Researcher: A tyrosine on a helix marks the site on our target, an unannotated protein from Nakamurella antarctica.

Target sequence: MAGTWDGAKAGTLFEQALTAVGGKVDAVLAPNDNNAANIITILDKNGLKVPVSGQDASPAGLQNVLLGKQTTTVWKPYTLIATAASDLAIALLNGETPTADKALADGTPYIAVTPNSVGQAQVKDVVAAGDASYDEVCTAAVKAACDEFGVTA

Starting minibinder: MQLLVSLNPKGWVQIIISESPEHPEPLLDVLVKPSATEEKIRRFFKKKTFQVIHRFDSEGPVPPDEFILN

Predicted structure:
Amino acid sequence: MAGTWDGAKAGTLFEQALTAVGGKVDAVLAPNDNNAANIITILDKNGLKVPVSGQDASPAGLQNVLLGKQTTTVWKPYTLIATAASDLAIALLNGETPTADKALADGTPYIAVTPNSVGQAQVKDVVAAGDASYDEVCTAAVKAACDEFGVTA
Amino acid sequence: MQLLVSLNPKGWVQIIISESPEHPEPLLDVLVKPSATEEKIRRFFKKKTFQVIHRFDSEGPVPPDEFILN
């Protein structure tokens, strides 16, 4: 993908690439959920049913995942790391010893939080963590999918 | 992402969030003074997302005032 985030231009670039490979694609990795949506539209226009991954776990991306239009997105659990940061800061200010499983080469302790792939079964985890709003994901059009895959407020 | 937390001799807590050990440039670098309340600390971090990605200038270990919690 070029460095531009213009959705129409990103779709045009994808369609040009698709033509260059003779329509032979096994999967698509989009740089974000917005571009994934545009790419999905082009894949549908060309009669192609292939996995599409996005990123950011945006409400729109999560909706597309729930509806089966998008295979996965990538979730960085910012709320979890924010909670850990708060807890550790408060513990240190109270004179407590924090726990950490890892250390840098110089011995400095740290906590690692790994990005997660999110499919239909994992959307509930993103909402439960507070990293996506139930009201923004589970609109009237998406409510049935939310119920099917266990996404609750 | 990785979270590093340290306590300096003045009793201040520095919190650094970065992408990985291989990319240690801070996404967030916050200094918490002992005067900061638990509520203020939790409120600050609860509202932070990666859209608060802001590098510090050449200041070294002391972030801009907006990242110092009192």

Modeller: Every structure and binding outcome here is computed, and none rests on a measurement.

Researcher: Assume the binder has tryptophan in place of Val5 and methionine in place of Ile41. Is binding predicted to drop?

Modeller: Yes, predicted to drop. These positions lie on the first strand and the helix, respectively. Neither design docks convincingly, so contacts offer no explanation.

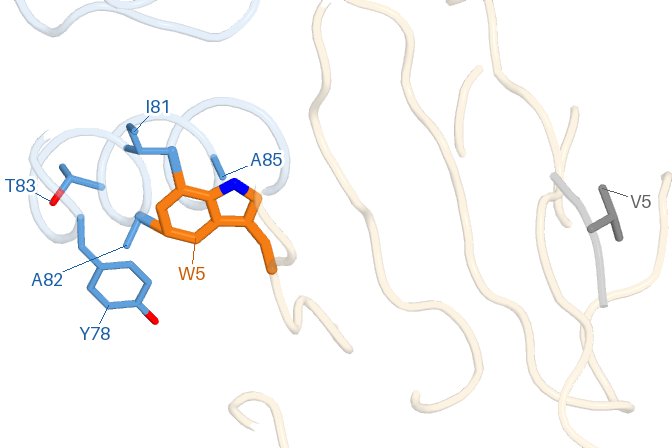
Tryptophan (orange) in place of Val5 (gray), with target Tyr78, Ile81 and Ala85 (blue) and the old binder overlaid on the new pose. Each close-up shows one of several predicted models, with close polar atoms joined by dashes; a bond that most other predictions lack is treated as absent in the text.

Researcher: Is the candidate with aspartate in place of Glu19 predicted to bind better?

Modeller: No, predicted comparable. Shortening this second-strand acid leaves the docking uncertain.

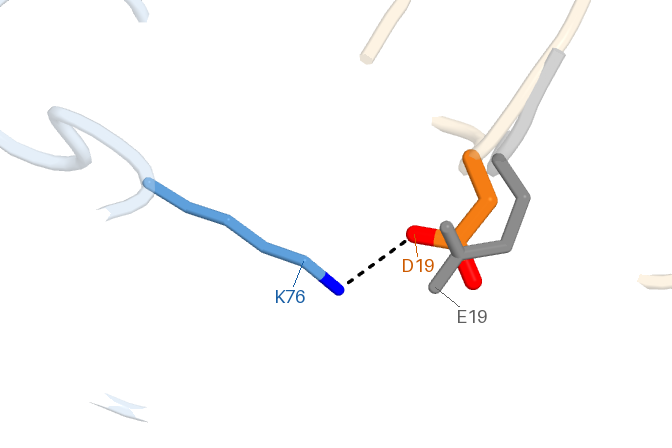
Aspartate in place of Glu19, with target Lys76.

Researcher: Would I regret ordering tryptophan in place of Val5 alone?

Modeller: Probably; predicted binding worsens even without the methionine. The ring may be too bulky, but there is no reliable placement to check.

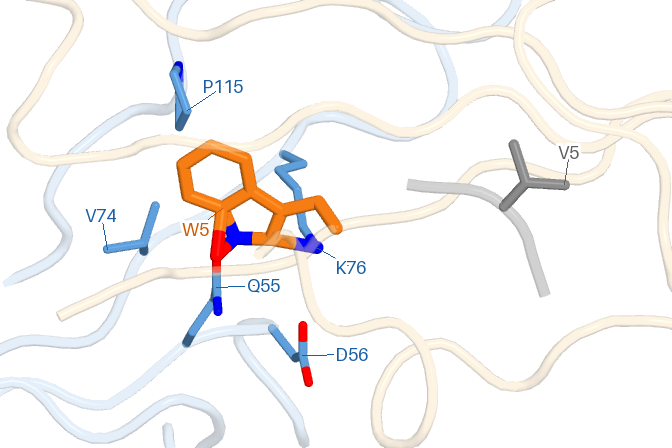
Tryptophan in place of Val5, with target Asp56 and Lys76 and the old binder overlaid on the new pose.

Researcher: Suppose we put tryptophan in place of Leu4. Does predicted binding fall?

Modeller: No, it's predicted to stay level. A larger first-strand side chain leaves the pose unresolved, and the start remains the incumbent.

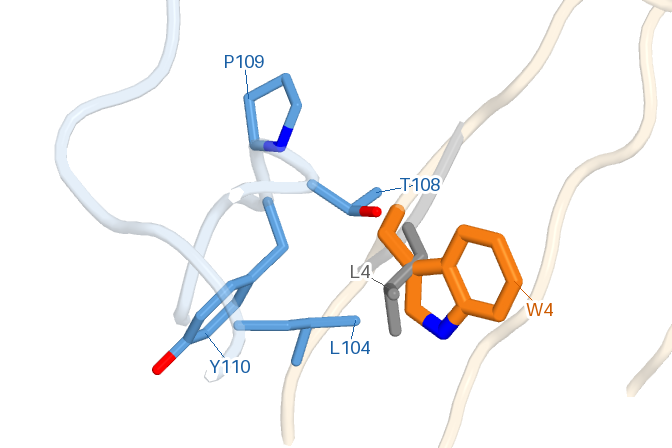
Tryptophan in place of Leu4, with target Leu104 and Tyr110.

Researcher: Is lysine in place of Phe50 predicted to make a better binder?

Modeller: Yes, predicted better, and it becomes the incumbent. The binder now docks credibly, with Lys50 on its helix lying against target Tyr78. Lysine may suit this spot because its carbon chain can cover the ring while its charge stays in water.

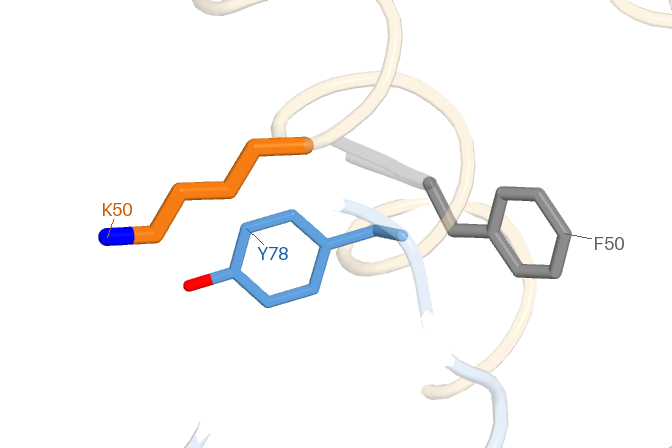
Lysine in place of Phe50, with target Tyr78 and the old binder overlaid on the new pose.

Researcher: Would I regret glutamate in place of Ser58?

Modeller: Not really; predicted binding is unchanged. This helix serine has no consistent partner, and glutamate only grazes target Trp5. Serine stays.

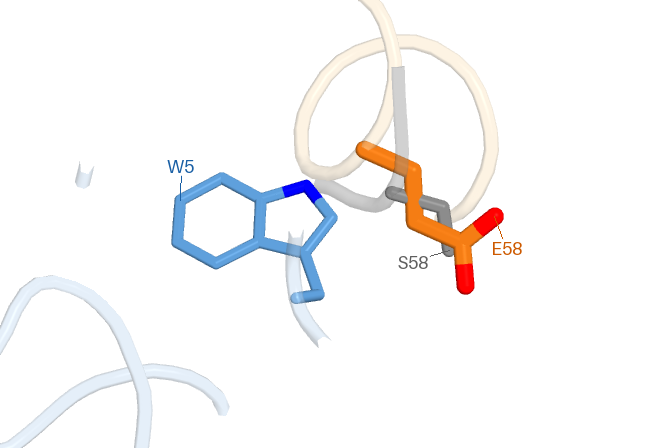
Glutamate in place of Ser58, with target Trp5.

Researcher: With valine in place of Leu3, is binding predicted to drop?

Modeller: No, it's predicted to rise, so valine is kept. This first-strand position gives up target Ala84 but retains Ala85, Leu88 and a backbone hydrogen bond to Ile111. Binder Leu4, Ile17 and Asp57 gain contacts with target Thr108, Ile81 and Asp56, respectively. The smaller, strand-favoring valine may let the binder settle closer.

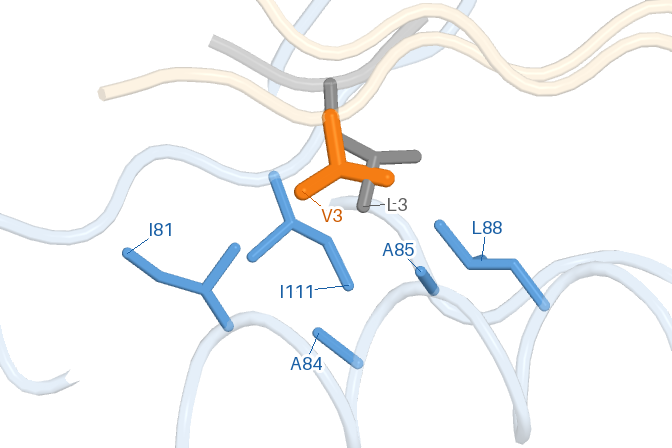
Valine in place of Leu3, with target Ala85, Leu88 and Ile111.

Researcher: Is the candidate with tyrosine in place of Thr49 predicted to bind better?

Modeller: No, predicted worse. Threonine on the binder helix meets target Tyr78, Ile81 and Ala82; tyrosine loses Ala82. Binder Phe45 gains target Ser86, but binder Leu4, Lys50 and Ile53 each lose packing, suggesting that the ring pushes the surfaces apart.

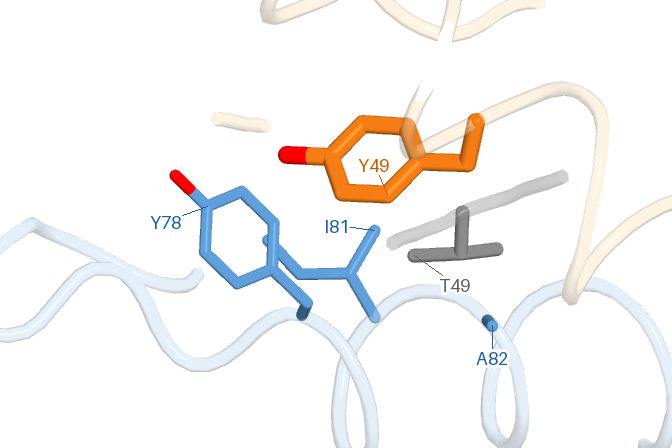
Tyrosine in place of Thr49, with target Tyr78, Ile81 and Ala82.

Researcher: Is phenylalanine in place of Met1 a mutation I'd regret?

Modeller: Probably; modelled binding gets worse. Both residues begin the first strand against target Lys76 and Ile81, with a backbone hydrogen bond to Val113. Binder Asp57 loses contact with target Asp56, but the local contacts don't explain the decline.

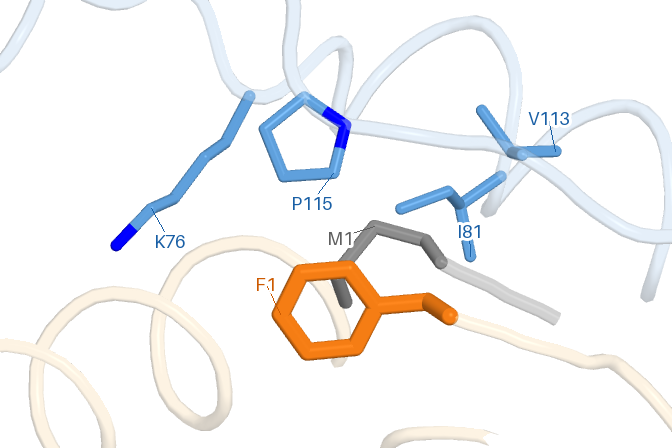
Phenylalanine in place of Met1, with target Lys76, Ile81 and Val113.

Researcher: Assume arginine in place of Ser18. Is binding predicted to weaken?

Modeller: No, it's predicted to strengthen greatly, giving a new incumbent. This second-strand serine has no lasting target contact, and arginine merely brushes target Leu104. The benefit may be indirect: binder Glu19 gains a salt bridge to target Lys76, binder Met1 packs against target Val113, and binder Ser58 gains a backbone hydrogen bond with target Asn32.

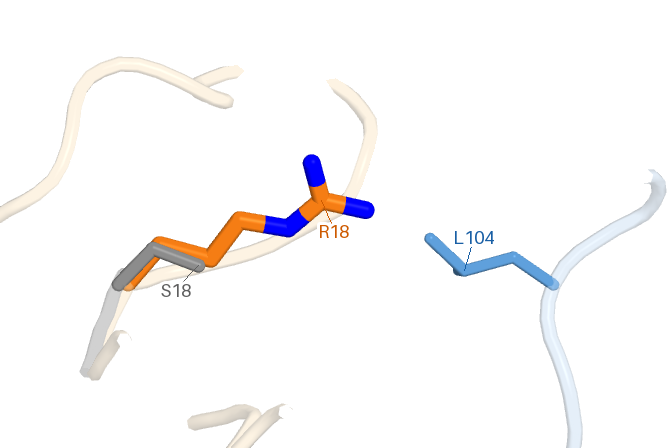
Arginine in place of Ser18, with target Leu104.

Researcher: Do glutamate in place of Pro21 and isoleucine in place of Lys46 together make a better predicted binder?

Modeller: Yes, predicted better, and both carry forward. In a binder loop, Glu21 rests against target Leu104, where proline had no regular partner. On the binder helix, Ile46 covers target Tyr78, Thr79 and Ala82, whereas lysine only skimmed Ala82. The added packing may outweigh losing the new Glu19 salt bridge and Met1 contact, but neither mutation can be credited alone.

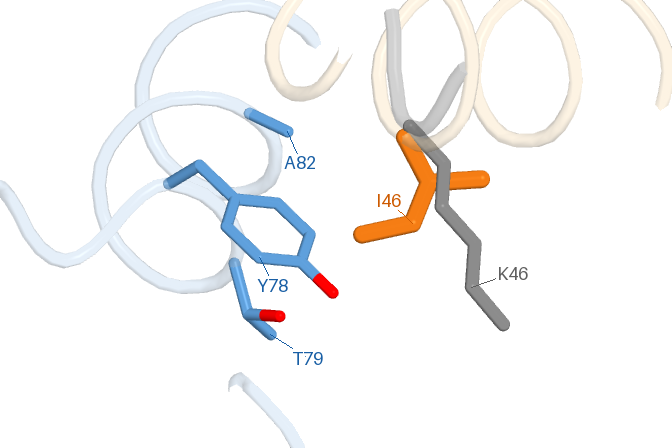
Isoleucine in place of Lys46, with target Tyr78, Thr79 and Ala82.

Researcher: Would I regret ordering alanine in place of Lys50?

Modeller: Not really; predicted binding holds, though lysine stays. Alanine also touches target Tyr78, so the earlier gain may owe more to removing phenylalanine than to lysine's length or charge.

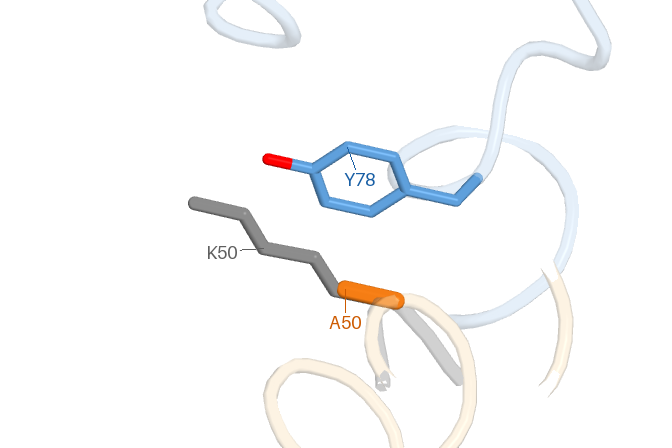
Alanine in place of Lys50, with target Tyr78.

Researcher: Suppose we put tyrosine in place of Asp57. Is binding predicted to drop?

Modeller: Yes, predicted to drop sharply. This helix aspartate touches target Gln55 and Asp56 and forms a salt bridge with Lys76. Tyrosine contacts only that lysine, through packing and a hydrogen bond. Binder Ile46 and Thr49 also lose target Tyr78, and binder Ser58 loses its hydrogen bond. The charge pair seems worth having despite the target's nearby acid.

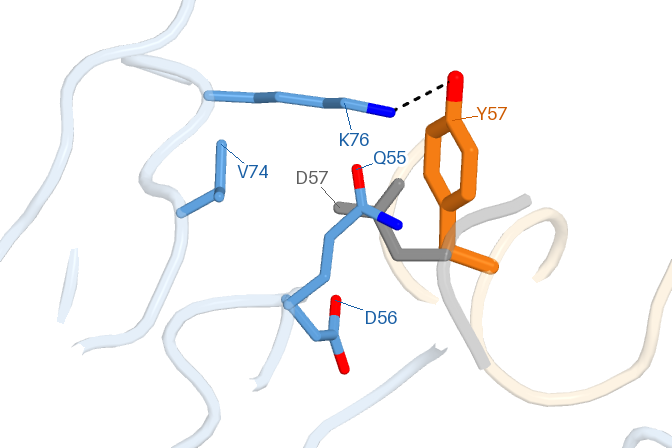
Tyrosine in place of Asp57, with target Gln55, Asp56 and Lys76.

Researcher: On this incumbent, is glutamate in place of Ser58 predicted to bind better?

Modeller: No, predicted comparable again. It keeps the backbone hydrogen bond and adds packing against target Asn32 and Asp56. However, it brings negative charge near that aspartate, and binder Asp57 loses packing against target Lys76. These effects may cancel, and serine stays.

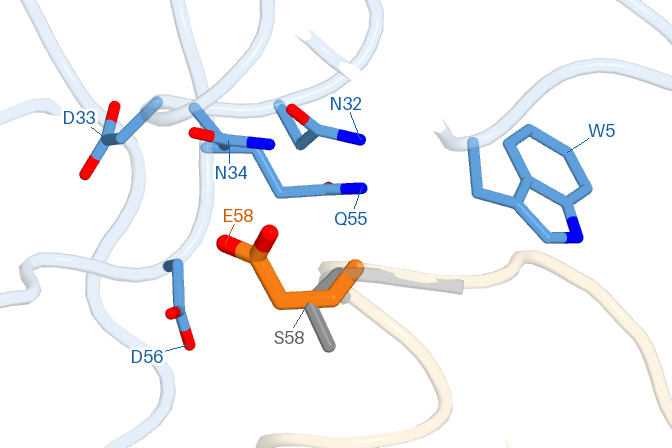
Glutamate in place of Ser58, with target Trp5, Asn32 and Asp56.

Researcher: Would I regret tryptophan in place of Glu21 with lysine in place of Phe45?

Modeller: Probably; predicted binding gets far worse. Tryptophan still meets target Leu104, while the helix lysine keeps target Ala85 and Ser86 but loses Ala82. Binder Val3 and Val5 lose packing too, although binder Glu19 and Lys50 gain polar bonds to target Lys76 and Tyr78. Putting charge on a largely nonpolar patch is a plausible cause, but the mutations aren't separated.

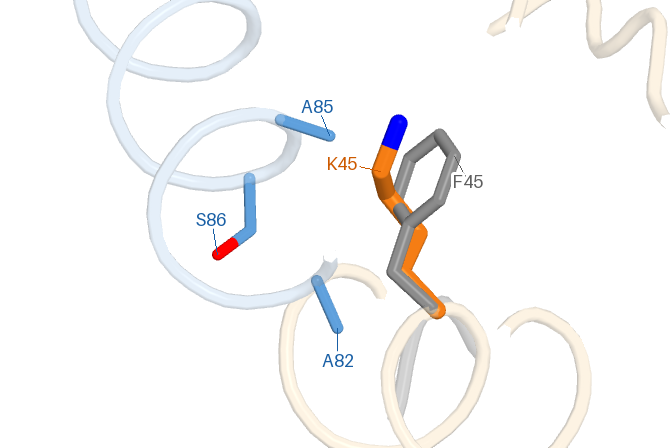
Lysine in place of Phe45, with target Ala82, Ala85 and Ser86.

Researcher: Assume isoleucine in place of Leu4. Does predicted binding drop?

Modeller: No, it's predicted to stay level. Isoleucine keeps target Leu104 and Tyr110 and loses Thr108, which appears dispensable. Leucine stays.

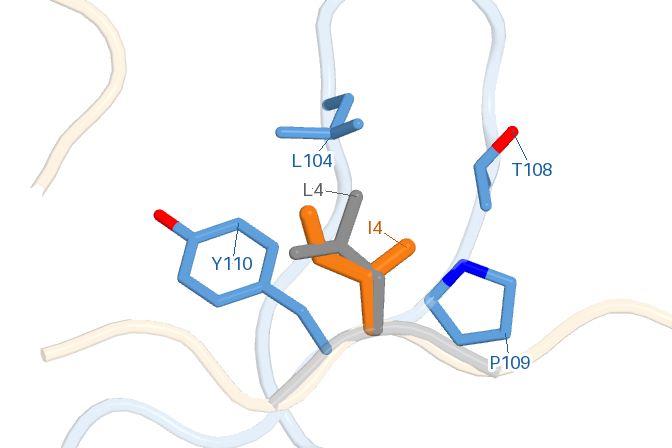
Isoleucine in place of Leu4, with target Leu104, Thr108 and Tyr110.

Researcher: Which candidate ranks highest overall?

Modeller: The one carrying Val3, Arg18, Glu21, Ile46 and Lys50. It has a confidently modelled interface and is predicted to bind far better than the start.

Its sequence: MQVLVSLNPKGWVQIIIRESEEHPEPLLDVLVKPSATEEKIRRFFIKKTKQVIHRFDSEGPVPPDEFILN

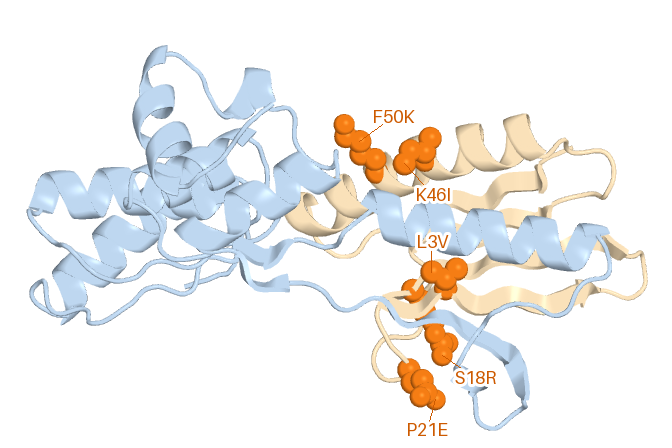
The final complex, with the target pale blue, the binder pale orange and side chains that differ from the start as orange spheres.

Researcher: What does this target want from a binder?

Modeller: The predictions favor a strand whose positions 1, 3 and 5 pair with the backbone of target Val113, Ile111 and Pro109. Its side chains are best nonaromatic and hydrophobic: methionine at 1, valine at 3 and 5, and leucine or isoleucine at 4.

On the binder helix, they favor phenylalanine at 45, isoleucine at 46 and compact threonine at 49, covering the target helix from Tyr78 to Ser86, though the evidence for 45 and 46 comes from paired mutations. Lysine or alanine serves at 50. They also favor aspartate at 57, paired with target Lys76, and arginine at 18, despite its slight direct contact.

The changes to avoid, by these predictions, are aromatic rings at binder positions 1, 5, 49, 50 and especially 57, and probably a positive charge at 45.